Interviewer: The target is Tubby C 2 from Clostridium: MKVNFKGLKNSAVKDENGKEILSFEKSKALPTRECYSIINVQQEKIGTIERIRSNFGLVNSPKIVISLNNDKITIKKDIKELREVYEITGNDISIIGDWNGINFKISKNNQVLATIDVENQESEKNYVVDVVDQSNLEEVLSIVFALCWIK

The starting minibinder is: SVMMLKMRVKMLKMMVMMIYMMAKEAKKYSKDKKFFQQAIQDAQEFLKLLNYAEDELENNVKNEEEEEEMAKYIEDLEEDISILMKIFLRKLQ

This is the structural model for those sequences.
């Protein structure tokens, strides 16, 4: 199943026919955090994506925590040897390839969940997300949202 | 426990106040005034966030779920304050 994700500017994620399949709505958070609620088509909150503020001028190490179906996935920006390094942990999730590149994969338990292709047109990024199994759609899209947000 | 969280907030406030006071003094004599001005501003912001935690622990935390939420908040701050302290001490060498 292929889905076009256009980043944080559009809260709703739609299929090729324009039907909404998931949305990310900004919600109340602790003062140290910014939060989006993950909303399904039944308008039910199924999880959250929180960005923990680690940008206090001299301190710049943002962290995003995805909470979905009682599972947690953490994405961290870290600096090692003057280079930014992004780490993803939790729920046996890993990234195959360069997630800052034009093509990468999301895997779980050494099985590919999705392939993401990045299309750059005019200064606007479009993420073409090809999900292998539709049962993983919500998790995959939440990870892509978080990867867009941590940049 | 709420009492343990209150103690952690008080300890963090003392650390942040120490950074604030040392940064103000160092700014007077340093050629790198922007660094120490930023450290002062960071310390002031951390104090605001720690005061929020203190108020919440005093007035609004009533159950285990709210206590766990505040523990996460304080842990976030402690991590960042520790990083600030390391950066600050390295600058003073």
């Amino acid at each position: 199943m292929k889905v076009n994700f256009k980043g944080l500017k559009n809260s709703a994620v739609k299929d090729e026919n324009g039907k909404e399949i998931l949305s990310f709505e900004k919600s109340k958070a602790l003062p140290t955090r910014e939060c989006y609620s993950i909303i399904n088509v039944q308008q039910e909150k199924i999880g959250t994506i929180e960005r923990i503020r680690s940008n206090f001028g001299l301190v710049n190490s943002p962290k995003i925590v995805i909470s979905l179906n009682n599972d947690k996935i953490t994405i961290k920006k870290d600096i090692k040897e003057l280079r930014e390094v992004y780490e993803i942990t939790g729920n046996d999730i890993s990234i195959i390839g360069d997630w800052n590149g034009i093509n990468f994969k999301i895997s779980k338990n050494n099985q590919v969940l999705a392939t993401i292709d990045v299309e750059n047109q005019e200064s606007e990024k479009n993420y073409v997300v090809d999900v292998v199994d539709q049962s993983n759609l919500e998790e995959v899209l939440s990870i892509v949202f978080a990867l867009c947000w941590i940049k | 426990s709420v009492m343990m969280l209150k103690m952690r907030v008080k300890m963090l406030k003392m650390m942040v106040m120490m950074i604030y006071m040392m940064a103000k003094e160092a700014k007077k004599y340093s050629k790198d005034k922007k660094f120490f001005q930023q450290a002062i501003q960071d310390a002031q912001e951390f104090l605001k966030l720690l005061n929020y935690a203190e108020d919440e622990l005093e007035n609004n935390v009533k159950n285990e779920e709210e206590e766990e939420e505040m523990a996460k908040y304080i842990e976030d701050l402690e991590e960042d304050i520790s990083i600030l302290m390391k950066i600050f001490l390295r600058k003073l060498q």

Designer: Every structure and every verdict on binding here comes from computation, not measurement.

Interviewer: What happens when the binder takes glutamate 45 to tyrosine and leucine 49 to isoleucine?

Designer: The pair is predicted to be deleterious. Both original side chains lie against the target's Phe56, and the mutant has no reliably modelled position on the target. Either mutation could disturb the fit around that ring.

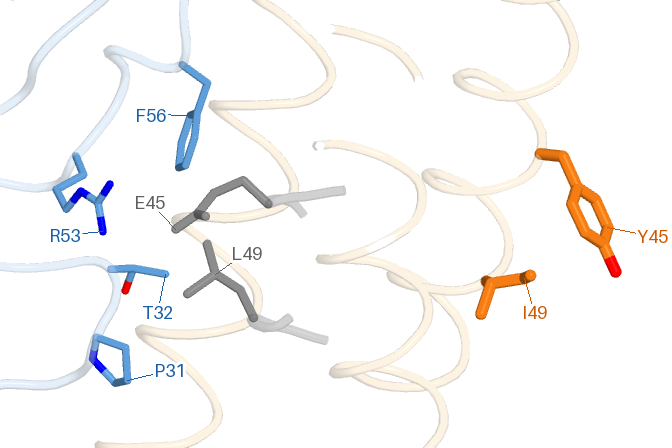
Glutamate 45 to tyrosine and leucine 49 to isoleucine, overlaid on the earlier pose, with old side chains gray, new ones orange and target residues, including Phe56, blue. Throughout, dashed lines are the polar contacts of just the one model drawn; only those that persist from model to model count as bonds in the text.

Interviewer: What about glutamate 68 to lysine?

Designer: It underperforms in silico. This helix 3 position has no stable contact with the target, yet reversing its charge leaves the docking uncertain. The contacts don't explain why.

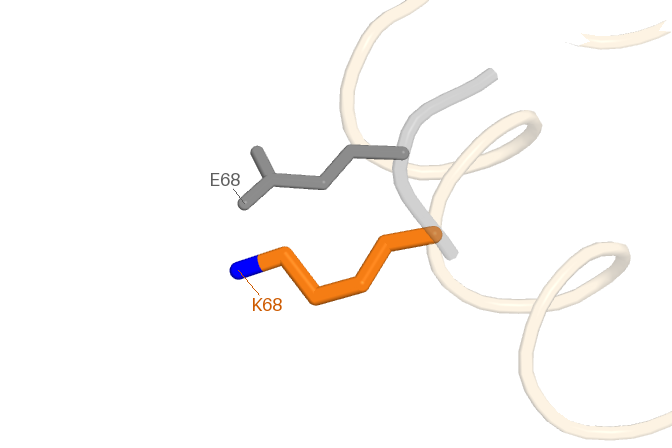
Glutamate 68 to lysine, overlaid on the earlier pose, with no target residue close enough to draw.

Interviewer: And alanine 39 to glycine with isoleucine 87 to tyrosine?

Designer: That mutant is predicted to bind more weakly. Both original residues only graze the target's Leu58, and no convincing complex emerges afterward. Glycine might loosen helix 2, or tyrosine might be too bulky.

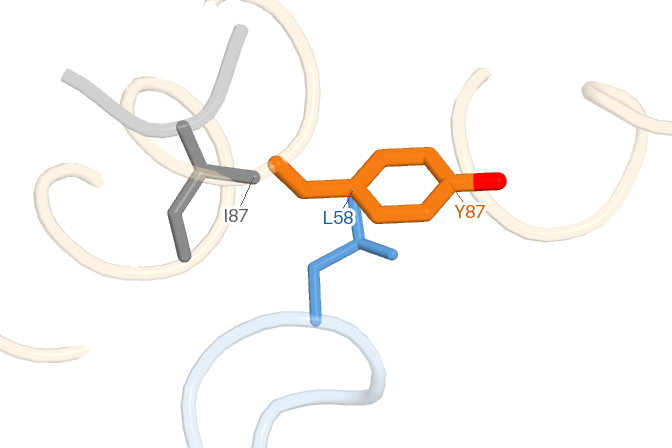
Isoleucine 87 to tyrosine, overlaid on the earlier pose beside target Leu58.

Interviewer: How do glutamate 69 to phenylalanine and tyrosine 73 to phenylalanine fare?

Designer: They are predicted to be deleterious. The binder's Glu69 touches target Leu30, while its Tyr73 covers target Leu30, Pro31 and Thr32. The mutant loses a charge and a hydroxyl beside that loop, but its placement is too uncertain to show which matters.

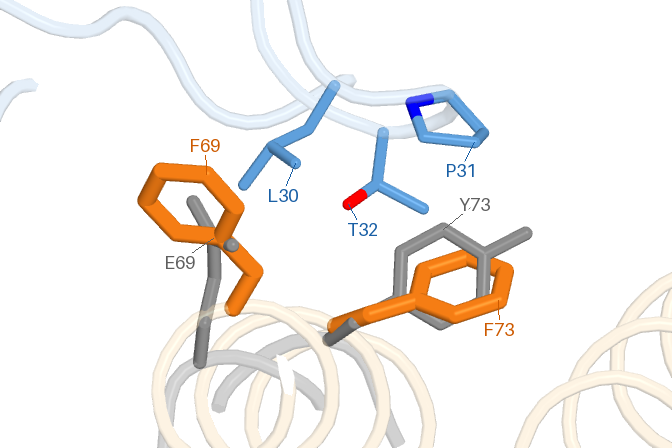
Tyrosine 73 to phenylalanine and glutamate 69 to phenylalanine near target Leu30, Pro31 and Thr32.

Interviewer: Suppose glutamate 69 to phenylalanine comes with alanine 39 to tryptophan?

Designer: Weaker binding is predicted again. Large rings near the target's Leu30 and Leu58 could in principle bury hydrophobic surface, but no dependable arrangement results. Phe69 is common to both of these mutants, though neither isolates it.

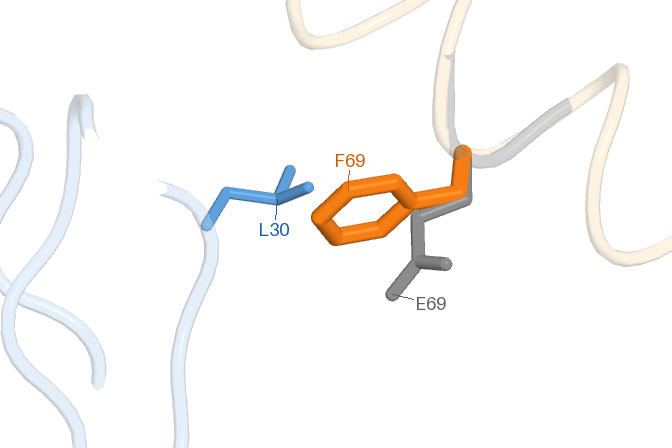
Glutamate 69 to phenylalanine, overlaid on the earlier pose beside target Leu30.

Interviewer: What of glutamine 38 to serine and glutamate 79 to leucine?

Designer: They underperform in silico, so the starting design remains the current lead. Binder Gln38 rests against target Gly57 and Leu58, and binder Glu79 forms a salt bridge with target Lys63. Serine has less reach and leucine cannot pair with a charge, so either could account for the mutant's uncertain docking.

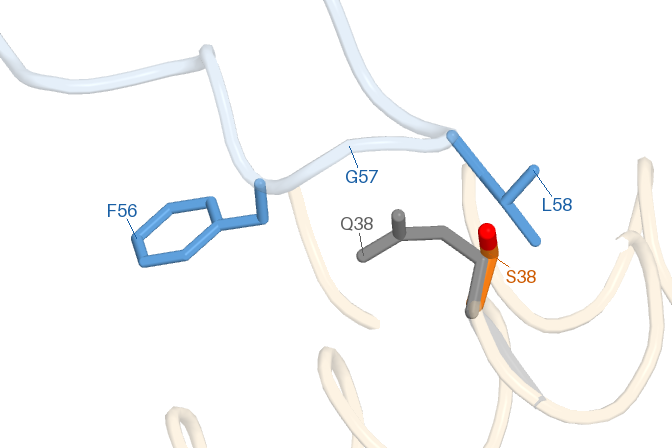
Glutamine 38 to serine, overlaid on the earlier pose near target Phe56, Gly57 and Leu58.

Interviewer: And glutamate 68 to lysine together with tyrosine 73 to leucine?

Designer: This mutant is predicted to bind far more tightly and becomes the current lead, carrying both mutations forward. Leu73 keeps tyrosine's contacts with target Pro31 and Thr32 but gives up Leu30, while Lys68 has no lasting target partner. Since Lys68 alone underperforms, leucine makes the difference in this background, perhaps because a smaller, branched side chain fits the loop better.

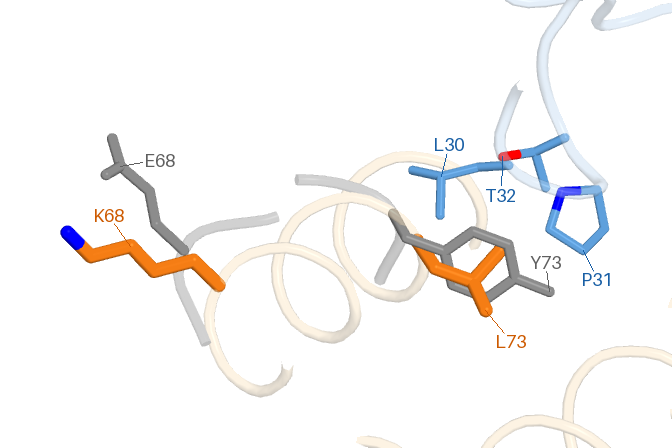
Tyrosine 73 to leucine and glutamate 68 to lysine, with target Leu30, Pro31 and Thr32.

Interviewer: From there, what does leucine 73 to phenylalanine do?

Designer: It is predicted to be strongly deleterious. Phenylalanine meets target Pro31 and Thr32 just as leucine does, so the contacts alone don't explain it. With tyrosine also trailing leucine, I infer that a flat aromatic ring suits this spot less well.

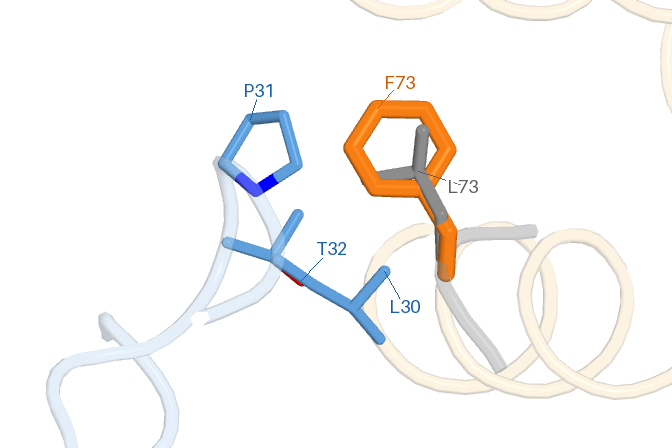
Leucine 73 to phenylalanine beside target Leu30, Pro31 and Thr32.

Interviewer: How about glutamate 69 to tyrosine?

Designer: Predicted binding is much weaker. In the current lead, Glu69 only brushes target Leu30, and with tyrosine the binder cannot be placed reliably. Together with the Phe69 mutants, this suggests that an aromatic ring is a poor substitute for the acid here.

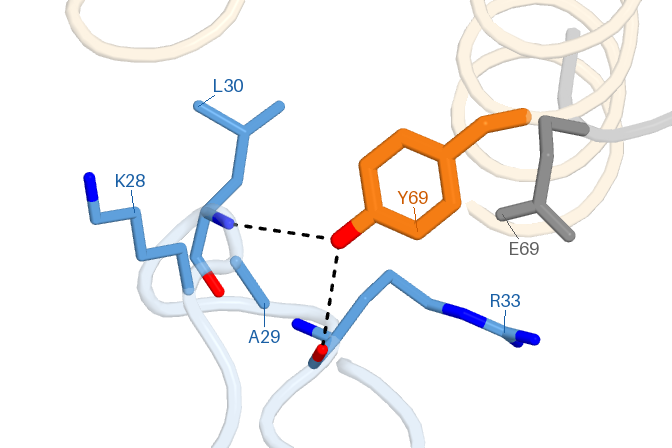
Glutamate 69 to tyrosine near target Lys28, Ala29, Leu30 and Arg33.

Interviewer: What comes of phenylalanine 35 to tryptophan with glutamine 38 to serine?

Designer: The pair is predicted to be roughly neutral and isn't kept. Both positions still touch target Leu58, though serine loses Gly57. Elsewhere, binder Asp42 gains hydrogen bonds to the backbone of target Gly57 and Val59, and binder Phe46 reaches that valine. Added contacts do not necessarily improve a prediction.

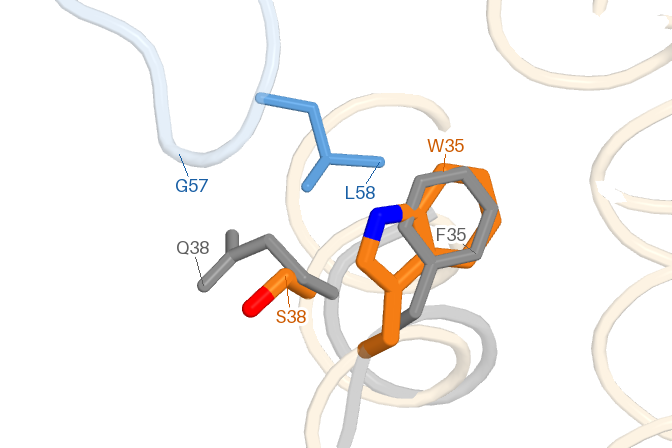
Glutamine 38 to serine and phenylalanine 35 to tryptophan beside target Gly57 and Leu58.

Interviewer: And leucine 49 to tyrosine with aspartate 80 to isoleucine?

Designer: That mutant underperforms badly in silico. In the current lead, Leu49 sits against target Phe56, and Asp80 against target Val59. Isoleucine seems a natural neighbour for valine, but there is no trustworthy model of the new complex, and the two effects can't be separated.

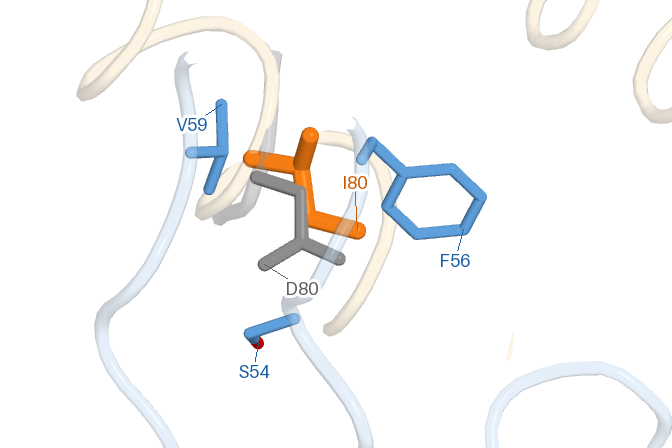
Aspartate 80 to isoleucine, overlaid on the earlier pose near target Ser54, Phe56 and Val59.

Interviewer: What about phenylalanine 35 to asparagine and glutamate 79 to tryptophan?

Designer: They are predicted to be highly deleterious. One removes a hydrophobic partner of target Leu58, and the other removes the charge that pairs with target Lys63. The docking becomes uncertain, and either loss could contribute.

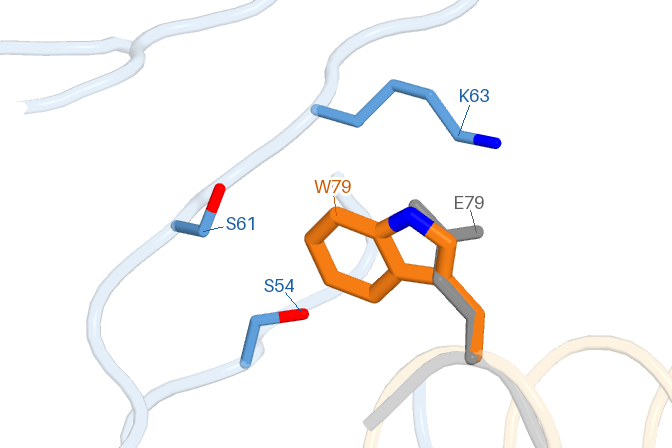
Glutamate 79 to tryptophan, overlaid on the earlier pose near target Ser54, Ser61 and Lys63.

Interviewer: How does glutamate 45 to leucine do alone?

Designer: It is predicted to bind far more weakly. Glu45 lies along target Phe56, yet a greasier side chain yields no well-defined complex. The earlier mutant carrying Tyr45 also underperforms, so this position may need its charge or polarity.

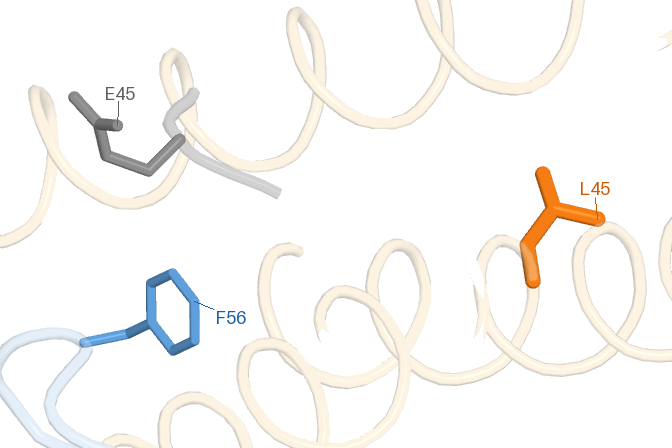
Glutamate 45 to leucine, overlaid on the earlier pose beside target Phe56.

Interviewer: And aspartate 80 to phenylalanine?

Designer: It outperforms the current lead in silico and takes its place. Where aspartate touches only target Val59, the ring spans Thr32, Ile52, Phe56 and Val59, plausibly filling a largely hydrophobic patch without burying a charge. Binder Asp42 also gains hydrogen bonds to the backbone of target Gly57 and Val59, and binder Phe46 meets that valine, although those gains appear in the neutral mutant too.

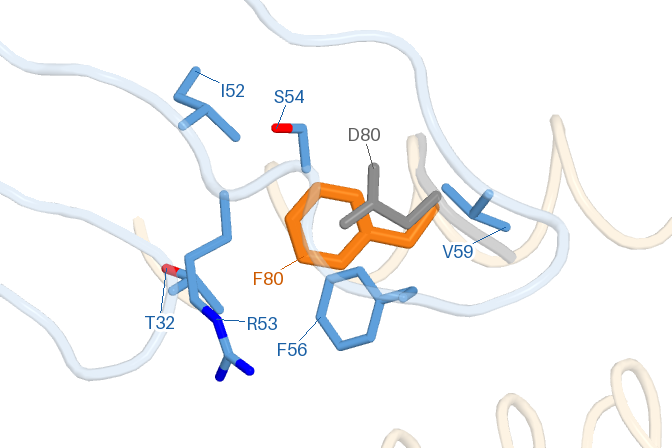
Aspartate 80 to phenylalanine among target Thr32, Ile52, Phe56 and Val59.

Interviewer: What follows from aspartate 42 to valine and leucine 84 to tryptophan?

Designer: Much weaker binding is predicted. Asp42 hydrogen-bonds to the backbone of target Gly57, Leu58 and Val59, which valine's side chain cannot do, and Val42 retains only the contact with target Phe56. Trp84 keeps leucine's contact with target Val59 but loses Leu58, while the binder's Phe46 and Phe80 both lose that valine. The hold on this loop seems to loosen, through either mutation or both.

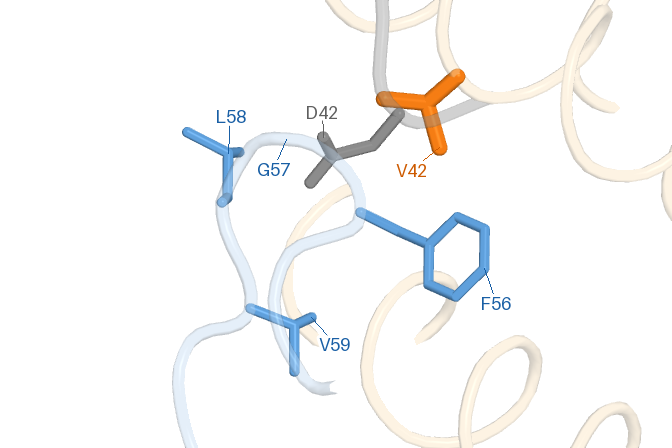
Aspartate 42 to valine beside target Phe56, Gly57, Leu58 and Val59.

Interviewer: How about aspartate 76 to leucine with phenylalanine 80 to valine?

Designer: The combination is predicted to be severely deleterious. Asp76 makes a hydrogen bond to target Thr32 and a salt bridge with target Arg33, and leucine's side chain can supply neither. Valine is probably too short to cover the patch under the binder's Phe80. With no credible placement for the mutant, both explanations stay open.

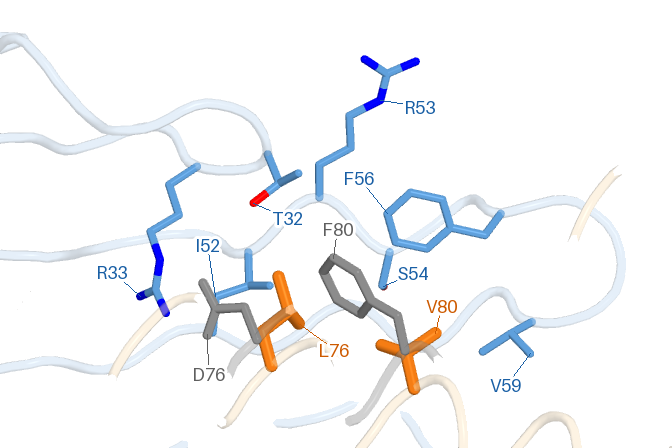
Phenylalanine 80 to valine and aspartate 76 to leucine near target Thr32, Arg33, Ile52 and Phe56.

Interviewer: And leucine 49 to valine with tyrosine 52 to leucine?

Designer: In silico, they underperform by a wide margin. Both original residues touch target Pro31 in the current lead, and neither smaller replacement keeps a stable contact. Binder Asp42 also loses its bonds to target Gly57 and Val59, and binder Phe46 parts from that valine. Trimming one side of the interface may unsettle the other.

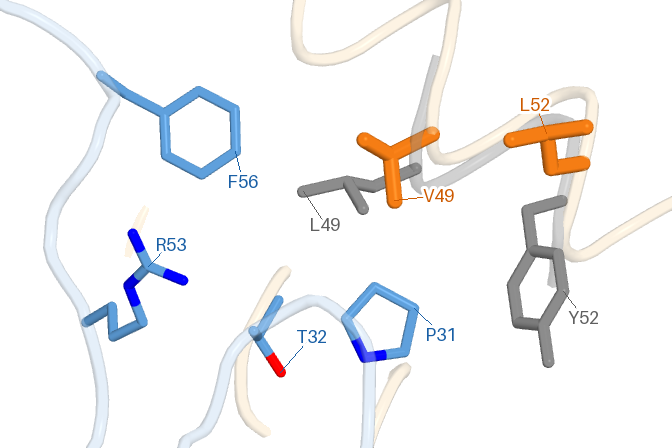
Leucine 49 to valine and tyrosine 52 to leucine near target Pro31, Thr32, Arg53 and Phe56.

Interviewer: What do glutamine 41 to glutamate and asparagine 63 to threonine do?

Designer: They are predicted to be beneficial, and the mutant becomes the current lead. Position 41 is in helix 2 and position 63 is in a binder loop. Neither engages the target consistently before or after, so the contacts don't explain the gain, and neither mutation can take sole credit.

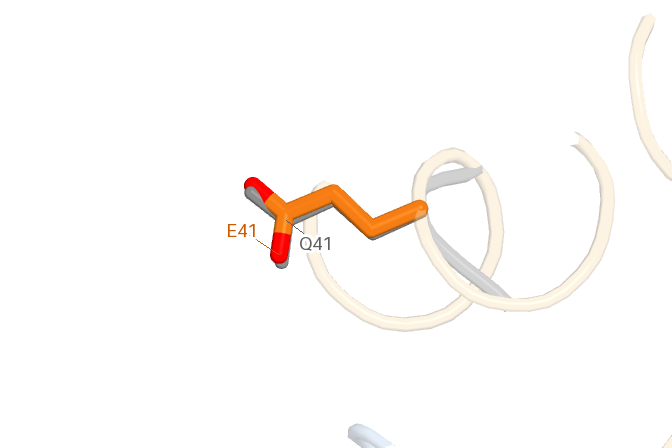
Glutamine 41 to glutamate, with no target residue close enough to draw.

Interviewer: Which design is best overall?

Designer: That one, which has a confidently modelled interface and is predicted to bind far more tightly than the start. It carries glutamine 41 to glutamate, asparagine 63 to threonine, glutamate 68 to lysine, tyrosine 73 to leucine and aspartate 80 to phenylalanine.

Its sequence is: SVMMLKMRVKMLKMMVMMIYMMAKEAKKYSKDKKFFQQAIEDAQEFLKLLNYAEDELENNVKTEEEEKEMAKLIEDLEEFISILMKIFLRKLQ

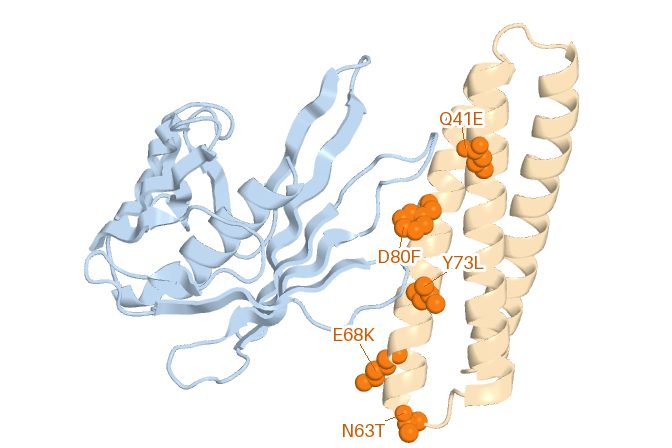
The whole final complex, with the target pale blue, the binder pale orange and side chains that differ from the start as orange spheres.

Interviewer: So what does this target want from a binder?

Designer: The predictions favor hydrophobic cover for two target loops. At the target's Leu30 to Thr32, they prefer leucine at binder position 73, with the binder's Leu49, Tyr52 and Leu77 alongside. The target's Phe56 to Val59 is covered by the binder's Phe35, Gln38, Phe46, Ile83, Leu84 and Ile87, with tryptophan at 35 and serine at 38 tolerated together. Phenylalanine at binder position 80 bridges the loops.

They also favor keeping acidic side chains where the target offers polar partners. In the best design, binder Asp42 bonds to the target backbone from Gly57 to Val59, binder Asp76 engages target Thr32 and Arg33, and binder Glu45 pairs with target Arg53. Binder Lys72 adds a salt bridge to target Glu50, though it sits near the like charge of target Arg33.

Single mutations argue against aromatic rings at binder positions 69 and 73, and against leucine at 45. Less certainly, because the evidence comes from pairs, the predictions disfavor making Asp42, Asp76 or Glu79 hydrophobic, or shrinking Phe35, Leu49, Tyr52 or Phe80.